The surface this nanobody covers on its target, a bacterial MoaD/ThiS family protein, consists mostly of loops, with a few strand residues alongside. Phenylalanine, valine, isoleucines and prolines make much of it hydrophobic, and it extends into the glycine-rich tail.

Target sequence: MKIYVKSNFVVPGLDNGESVDLDQSRLTIREFLEELSGRSPIRVEYIRSGTQTINPEEWEIKINDIPYHQCGMGLETSLKDGDTVTIIIIPLGGG

Starting nanobody: QVQLQESGGGLVQPGGSLRLSCAASGFTFSSSYMYWVRQAPEKGLEWVSTISDYGGTTYYKDSVKGRFTVSRDNAKNTLYLQMNSLKPEDAAQYYCATTLYEDYHLHKYRGQGTQVTVSS

Backbone model:
Amino acid sequence: MKIYVKSNFVVPGLDNGESVDLDQSRLTIREFLEELSGRSPIRVEYIRSGTQTINPEEWEIKINDIPYHQCGMGLETSLKDGDTVTIIIIPLGGG
Amino acid sequence: QVQLQESGGGLVQPGGSLRLSCAASGFTFSSSYMYWVRQAPEKGLEWVSTISDYGGTTYYKDSVKGRFTVSRDNAKNTLYLQMNSLKPEDAAQYYCATTLYEDYHLHKYRGQGTQVTVSS
Repeated sequence: MKIYVKSNFVVPGLDNGESVDLDQSRLTIREFLEELSGRSPIRVEYIRSGTQTINPEEWEIKINDIPYHQCGMGLETSLKDGDTVTIIIIPLGGG
Repeated sequence: QVQLQESGGGLVQPGGSLRLSCAASGFTFSSSYMYWVRQAPEKGLEWVSTISDYGGTTYYKDSVKGRFTVSRDNAKNTLYLQMNSLKPEDAAQYYCATTLYEDYHLHKYRGQGTQVTVSS
């Protein structure tokens, strides 16, 4: 399947493309974010390992402009070929 | 040490304008994406705008498109946000932020913020 990515930052592992080609015919939002994270040596943790959730103060994730938590199964919602995933970083921290 | 210092906040009436500035030091400003983030009372942090390291690519939250303009001056290590047609829902603490990709990790930094208040 092909998934399009929109972002407000340089997504590691997304190189010069605006899409990801995947061999899977079925992939959840969680599995997609983990796949994307694994495409680069730069570690970007979209899903916190301890809680298995996305921190809404660090990331906004939308599927076809709908926040993922408003999709029927949250992170376990299945993606379709041609879906658009929007990944917005909210840079949090102090210098 | 990464340092970011916002300024230019204040009180304006609905429909008014403000220009925020952010002075940056302690990193290579011209090689870093810069961000504006805001926080209103009883809400979490909300991304507002991003500008690329060279300044040619800009991104905006949908609700501010056409009203806000992000810009940067790499010679002065300064980030700007021009806010026009301000609405009550724009009232927030505004933060300047950056990300650095170092040691195989994404590092995030922000300043102390500047307050924007919109009231009649």

All structures and changes in binding here come from a computer model's assessment of the interface, with nothing measured in a laboratory. Numbering is sequential along each chain and follows no antibody scheme. Target residues are marked as such, and all others belong to the binder. The starting nanobody is the first running best.

## Round 1

In CDR3, His105 touches target Arg43, while Lys108 lies against target Ile89, Pro91 and Leu92. What happens with tyrosine in place of His105 and proline in place of Lys108?

Predicted affinity is far lower, and the start stays. No reliable pose emerges, so contacts cannot explain the loss, though proline may restrict the loop's backbone.

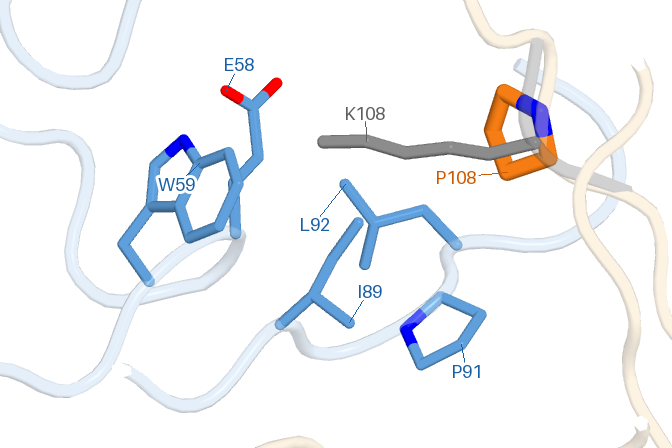
Proline (orange) in place of Lys108 (gray), with target residues including Ile89, Pro91 and Leu92 in blue. Each close-up shows one of several predicted models, with close polar atoms joined by dashes; the text goes by what most predictions agree on, which may be fewer bonds.

## Round 2

Tyr35 in CDR1 meets target Phe9, Ile89 and Pro91; Tyr104 in CDR3 touches target Pro41 and shares a backbone hydrogen bond with target Arg43. How do aspartate in place of Tyr35 and glycine in place of Tyr104 fare?

The variant is a much poorer predicted binder, with no dependable placement. Losing two rings and bringing charge to a hydrophobic patch could both contribute.

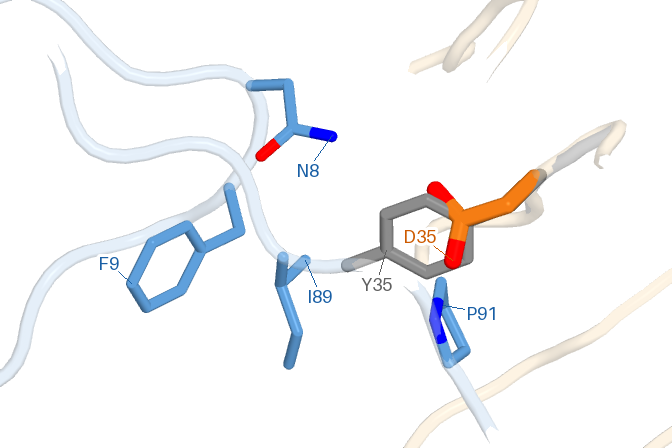
Aspartate in place of Tyr35, overlaid on the earlier pose near target Phe9, Ile89 and Pro91.

## Round 3

In CDR3, Ala97 touches target Pro91, and Tyr101 hydrogen-bonds to the backbone of target Val10 while contacting target Pro12 and Ile42. What about phenylalanine in place of Ala97 and isoleucine in place of Tyr101?

Predicted binding is greatly reduced, and the pose is uncertain. Phenylalanine may crowd a small space, and isoleucine has no hydroxyl for hydrogen bonding.

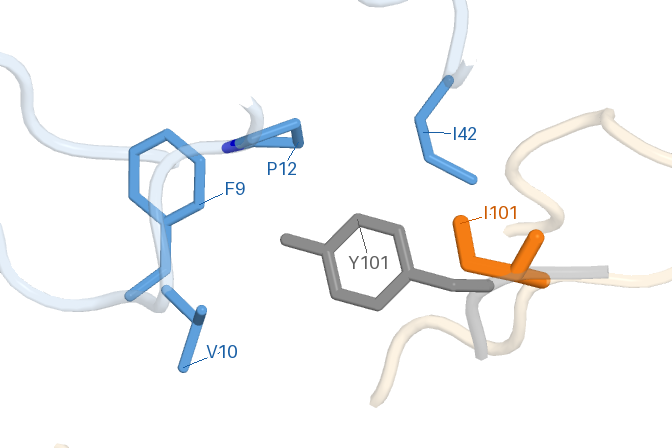
Isoleucine in place of Tyr101, overlaid on the earlier pose near target Val10, Pro12 and Ile42.

## Round 4

Tyr104 and His105 line target Pro41 and Arg43, and Lys108 covers the patch around target Pro91. What follows from histidine in place of Tyr104, glutamate in place of His105 and valine in place of Lys108?

Predicted affinity is much lower, so the start remains the running best. Without a trustworthy structure, the cause stays open.

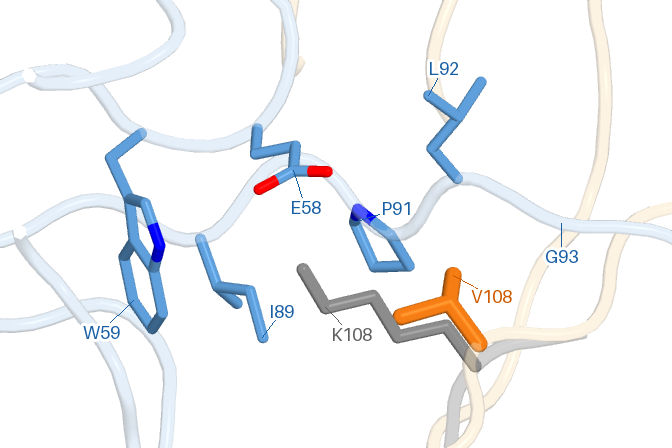
Valine in place of Lys108, overlaid on the earlier pose near target Ile89, Pro91 and Leu92.

## Round 5

Tyr59 in CDR2 touches target Asn8, Tyr104 target Pro41, and Lys108 target Ile89, Pro91 and Leu92. What comes of leucine in place of Tyr59, tryptophan in place of Tyr104 and methionine in place of Lys108?

Predicted binding is improved, and all three mutations enter the running best. Leu59 and Trp104 keep their predecessors' contacts, while Met108 loses target Leu92 and Tyr101 loses target Ile42. Arg110 now hydrogen-bonds to the backbone of target Leu92 and touches target Gly93. Tryptophan's broad ring may suit the target proline, but no mutation can be credited alone.

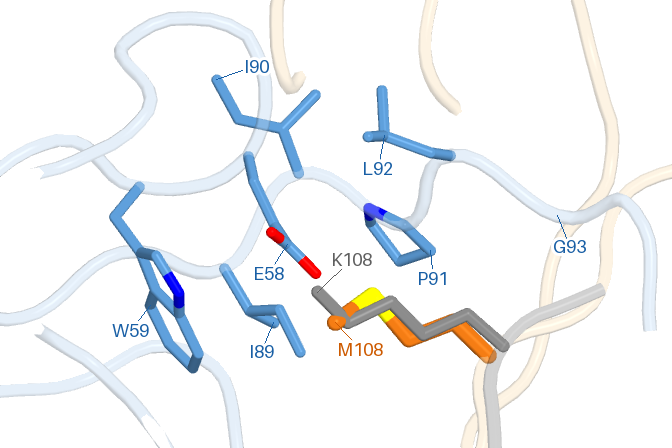
Methionine in place of Lys108, near target Ile89, Pro91 and Leu92.

## Round 6

Leu106 in CDR3 contacts target Phe9, Val44 and Ile89, and Met108 target Ile89 and Pro91. How does the design respond to isoleucine in place of Leu106 and lysine in place of Met108?

It becomes a poorer predicted binder, and neither mutation is kept. Ile106 retains only target Val44, while Lys108 regains target Leu92. Thr50 and Arg110 lose hydrogen bonds to the target as Tyr35 gains one, so the cost may lie in a wider rearrangement.

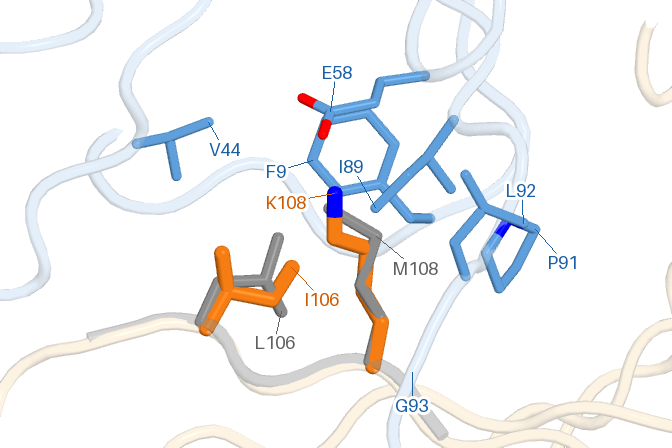
Lysine in place of Met108 and isoleucine in place of Leu106, near target Phe9, Val44 and Ile89.

## Round 7

Leu59 touches target Asn8, Thr98 in CDR3 grazes target Pro91, and Tyr101 holds target Val10 and Pro12. What about isoleucine in place of Leu59, asparagine in place of Thr98 and leucine in place of Tyr101?

Predicted affinity is far lower, with no settled pose. Losing the tyrosine's ring and hydrogen bond is a plausible cause, as in round 3.

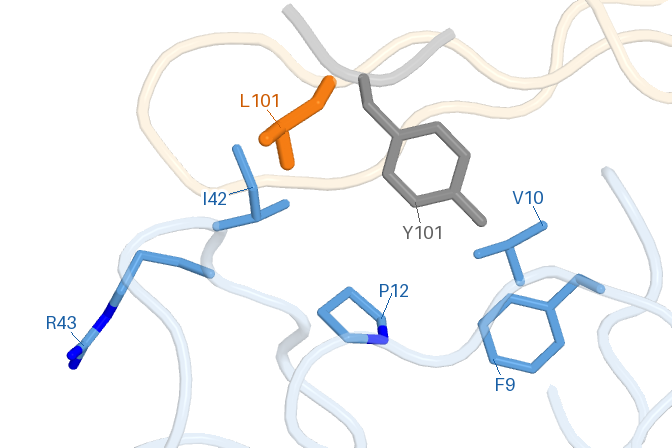
Leucine in place of Tyr101, overlaid on the earlier pose near target Val10 and Pro12.

## Round 8

Tyr35 and Ala97 both rest against target Pro91, with the tyrosine also reaching target Phe9 and Ile89. What do glutamate in place of Tyr35 and threonine in place of Ala97 do?

They give a much poorer predicted binder that cannot be placed reliably. Burying a carboxylate among nonpolar side chains is probably costly.

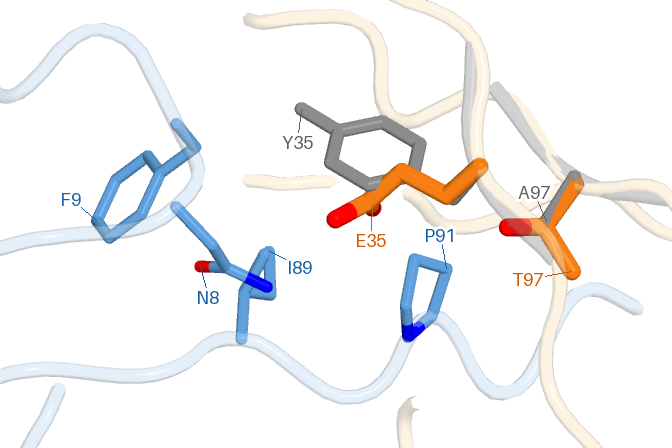
Glutamate in place of Tyr35 and threonine in place of Ala97, overlaid on the earlier pose near target Phe9 and Pro91.

## Round 9

Leu59 sits against target Asn8, and Met108 against target Ile89 and Pro91. What happens with threonine in place of Leu59 and lysine in place of Met108?

Predicted affinity is higher, making this the running best. Thr59 only brushes target Asn8. Lys108 keeps both contacts and adds a backbone-to-backbone hydrogen bond with target Gly94. Tyr101 regains target Ile42, and Arg110 leaves target Gly93. Lysine's hydrocarbon stem may pack much as methionine does, but the same mutation appears in round 6, so its effect alone is unclear.

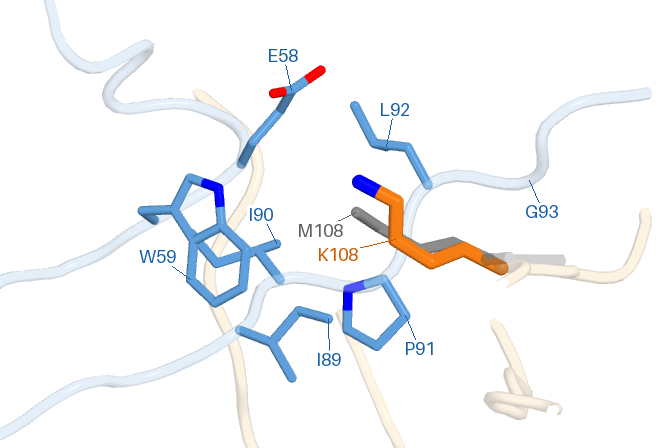
Lysine in place of Met108, near target Ile89, Pro91 and Leu92.

## Round 10

Trp104 covers target Pro41, His105 target Arg43, and Lys108 target Ile89 and Pro91. How do leucine in place of Trp104, tyrosine in place of His105 and proline in place of Lys108 fare?

Predicted binding is sharply reduced. Leu104 keeps the backbone bond to target Arg43, which Tyr105 also touches, but misses target Pro41. Pro108 trades target Ile89 for target Leu92. Weaker packing at both sites probably contributes.

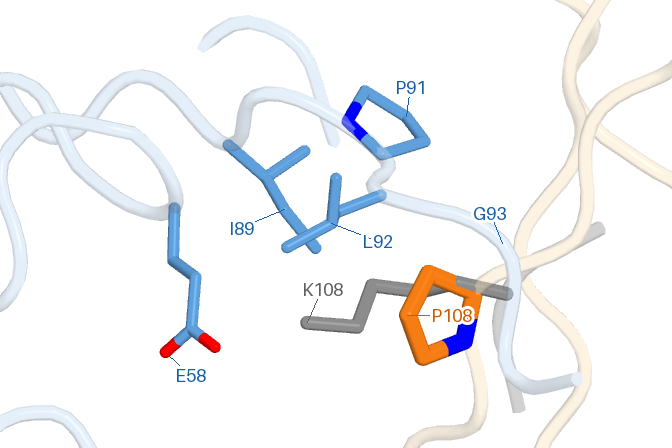
Proline in place of Lys108, near target Ile89, Pro91 and Leu92.

## Round 11

Tyr101 engages target Val10, Pro12 and Ile42, while Tyr109 in CDR3 skims target Leu92 and Gly93. What follows from tryptophan in place of Tyr101 and proline in place of Tyr109?

The result is a far poorer predicted binder with no credible pose. Tryptophan may not fit tyrosine's niche, or proline may distort the loop.

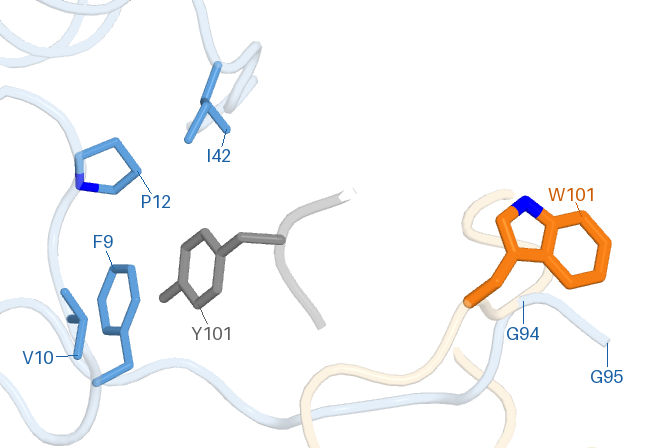
Tryptophan in place of Tyr101, overlaid on the earlier pose near target Val10, Pro12 and Ile42.

## Round 12

Tyr35, Leu106 and Lys108 all touch target Ile89, and the first two share target Phe9. What about tryptophan in place of Tyr35, valine in place of Leu106 and serine in place of Lys108?

Predicted affinity is much lower, and the round 9 design stays. The pose is unresolved, but enlarging one side chain and shortening two may spoil their joint fit.

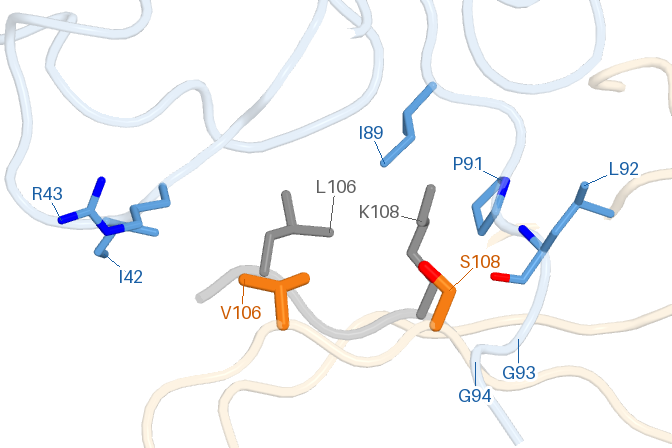
Serine in place of Lys108 and valine in place of Leu106, overlaid on the earlier pose near target Ile89 and Pro91.

## Round 13

Tyr54 in CDR2 makes no lasting target contact, whereas Leu106 meets target Phe9, Val44 and Ile89. What comes of serine in place of Tyr54 and isoleucine in place of Leu106?

This is a better predicted binder, and both mutations join the running best. Ser54 also lacks steady contact, while Ile106 lies against target Phe9 and Pro12. Isoleucine sits differently in round 6, so its value may depend on its surroundings, and an indirect effect of serine remains possible.

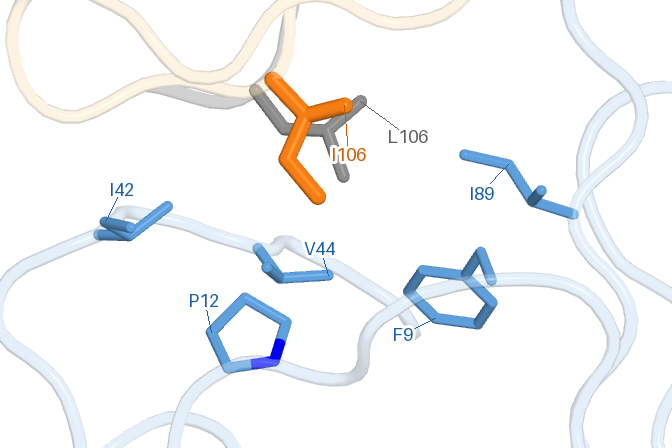
Isoleucine in place of Leu106, near target Phe9, Pro12 and Val44.

## Round 14

Tyr35 spans target Asn8, Phe9, Ile89 and Pro91, sharing the last two with Lys108. What do glutamine in place of Tyr35 and serine in place of Lys108 do?

Predicted binding is greatly reduced, leaving no reliable pose. The smaller polar side chains probably cover this hydrophobic patch poorly.

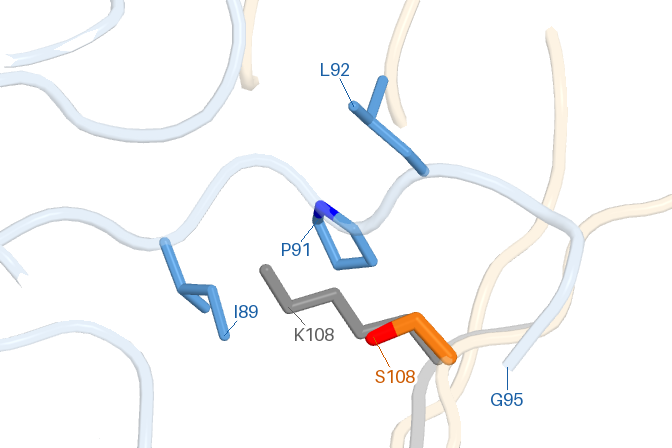
Serine in place of Lys108, overlaid on the earlier pose near target Ile89 and Pro91.

## Round 15

His105 still touches target Arg43, and Lys108 target Ile89 and Pro91. How does this running best take tyrosine in place of His105 and proline in place of Lys108?

Predicted affinity is lower, though the drop is smaller than in round 1. Tyr105 keeps target Arg43, but Pro108 reaches only target Pro91, suggesting that contact with target Ile89 matters.

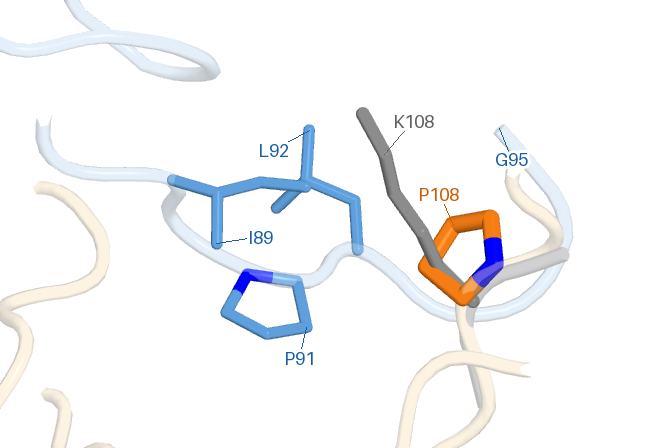
Proline in place of Lys108, near target Ile89 and Pro91.

## Round 16

Thr59 grazes target Asn8, His105 meets target Arg43, and Lys108 bridges target Ile89 and Pro91. What happens with glutamine in place of Thr59, tryptophan in place of His105 and serine in place of Lys108?

The variant is a poorer predicted binder. Gln59, Ser108 and Arg110 gain hydrogen bonds to the target backbone at Ser7, Gly95 and Leu92 respectively, and Trp105 adds target Glu45. However, Ser108 misses target Ile89, which may outweigh those additions.

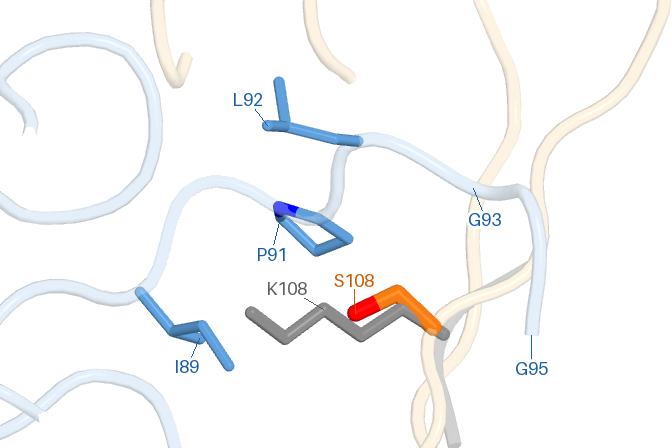
Serine in place of Lys108, near target Ile89, Pro91 and Gly95.

## Round 17

Tyr33 in CDR1 lies on target Phe9 and Val10, and Thr99 in CDR3 on target Pro91. What about arginine in place of Tyr33 and isoleucine in place of Thr99?

Predicted binding is reduced. Ile99 adds target Phe9 and Ile89, but Arg33 makes only glancing contact. Tyr35 loses target Phe9 and takes over from Thr50 in bonding to the backbone of target Asn8. Lost aromatic packing is a likely cost.

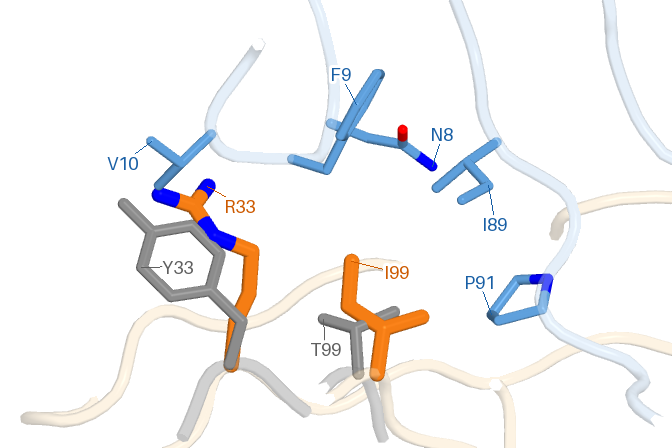
Isoleucine in place of Thr99 and arginine in place of Tyr33, near target Phe9, Val10 and Pro91.

## Round 18

Thr99, Trp104 and His105 rest on target Pro91, Pro41 and Arg43 respectively. What follows from asparagine in place of Thr99, glutamate in place of Trp104 and valine in place of His105?

Predicted affinity is far lower, and the placement is doubtful. Removing two neighbouring rings may loosen CDR3's hold on the target loop.

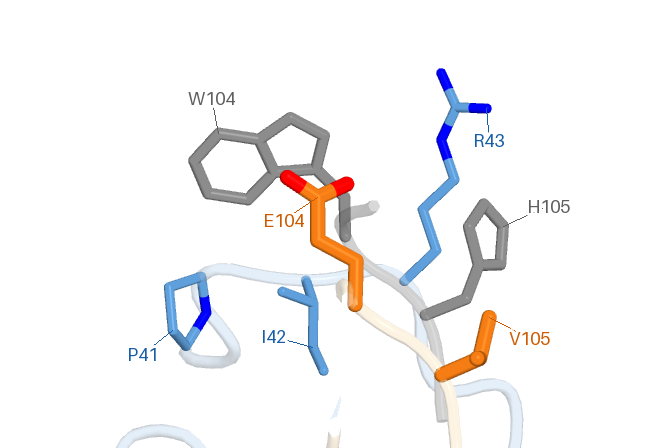
Glutamate in place of Trp104 and valine in place of His105, near target Pro41, Ile42 and Arg43.

## Round 19

Thr50 in CDR2 hydrogen-bonds to the backbone of target Asn8, His105 touches target Arg43, and Lys108 target Ile89 and Pro91. How do leucine in place of Thr50, glutamine in place of His105 and alanine in place of Lys108 fare?

They make a much poorer predicted binder, without a dependable pose. Leucine's lack of a hydroxyl and alanine's short reach may both contribute.

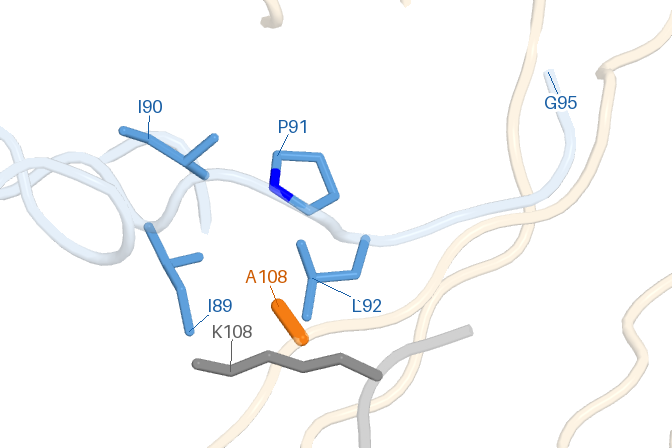
Alanine in place of Lys108, near target Ile89, Pro91 and Leu92.

## What the predictions favor

The overall best is the round 13 design, a far better predicted binder than the start, with a confidently modelled interface. It carries serine in place of Tyr54, threonine in place of Tyr59, tryptophan in place of Tyr104 and isoleucine in place of Leu106.

Final sequence: QVQLQESGGGLVQPGGSLRLSCAASGFTFSSSYMYWVRQAPEKGLEWVSTISDSGGTTTYKDSVKGRFTVSRDNAKNTLYLQMNSLKPEDAAQYYCATTLYEDWHIHKYRGQGTQVTVSS

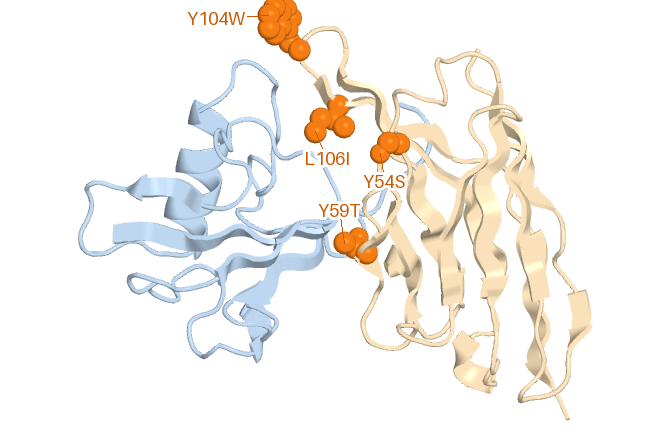
The final complex, with the target pale blue, the binder pale orange and side chains that differ from the start as orange spheres.

The predictions favor aromatic and aliphatic cover over target Phe9, Ile89 and Pro91, supplied by Tyr33, Tyr35, a small Ala97, Thr99 and Ile106. Position 108 appears to need a long side chain, such as lysine or methionine, that reaches target Ile89. Framework residues extend the cover, with Trp47 on target Asn8 and Ile88, and Leu45 and Arg110 on target Leu92.

Around this patch, the favored design hydrogen-bonds to the target backbone through Thr50, Tyr101 and the main chain of Trp104. It also sets an aromatic ring at 104 against target Pro41 and His105 against target Arg43.

Because the mutations come in groups, preferences at single positions remain inferences. With that caution, the predictions argue against acidic or smaller polar residues at 35, replacing Tyr101, losing the ring at 104, and proline or short side chains at 108. They favor preserving the central packing over adding hydrogen bonds at its edge.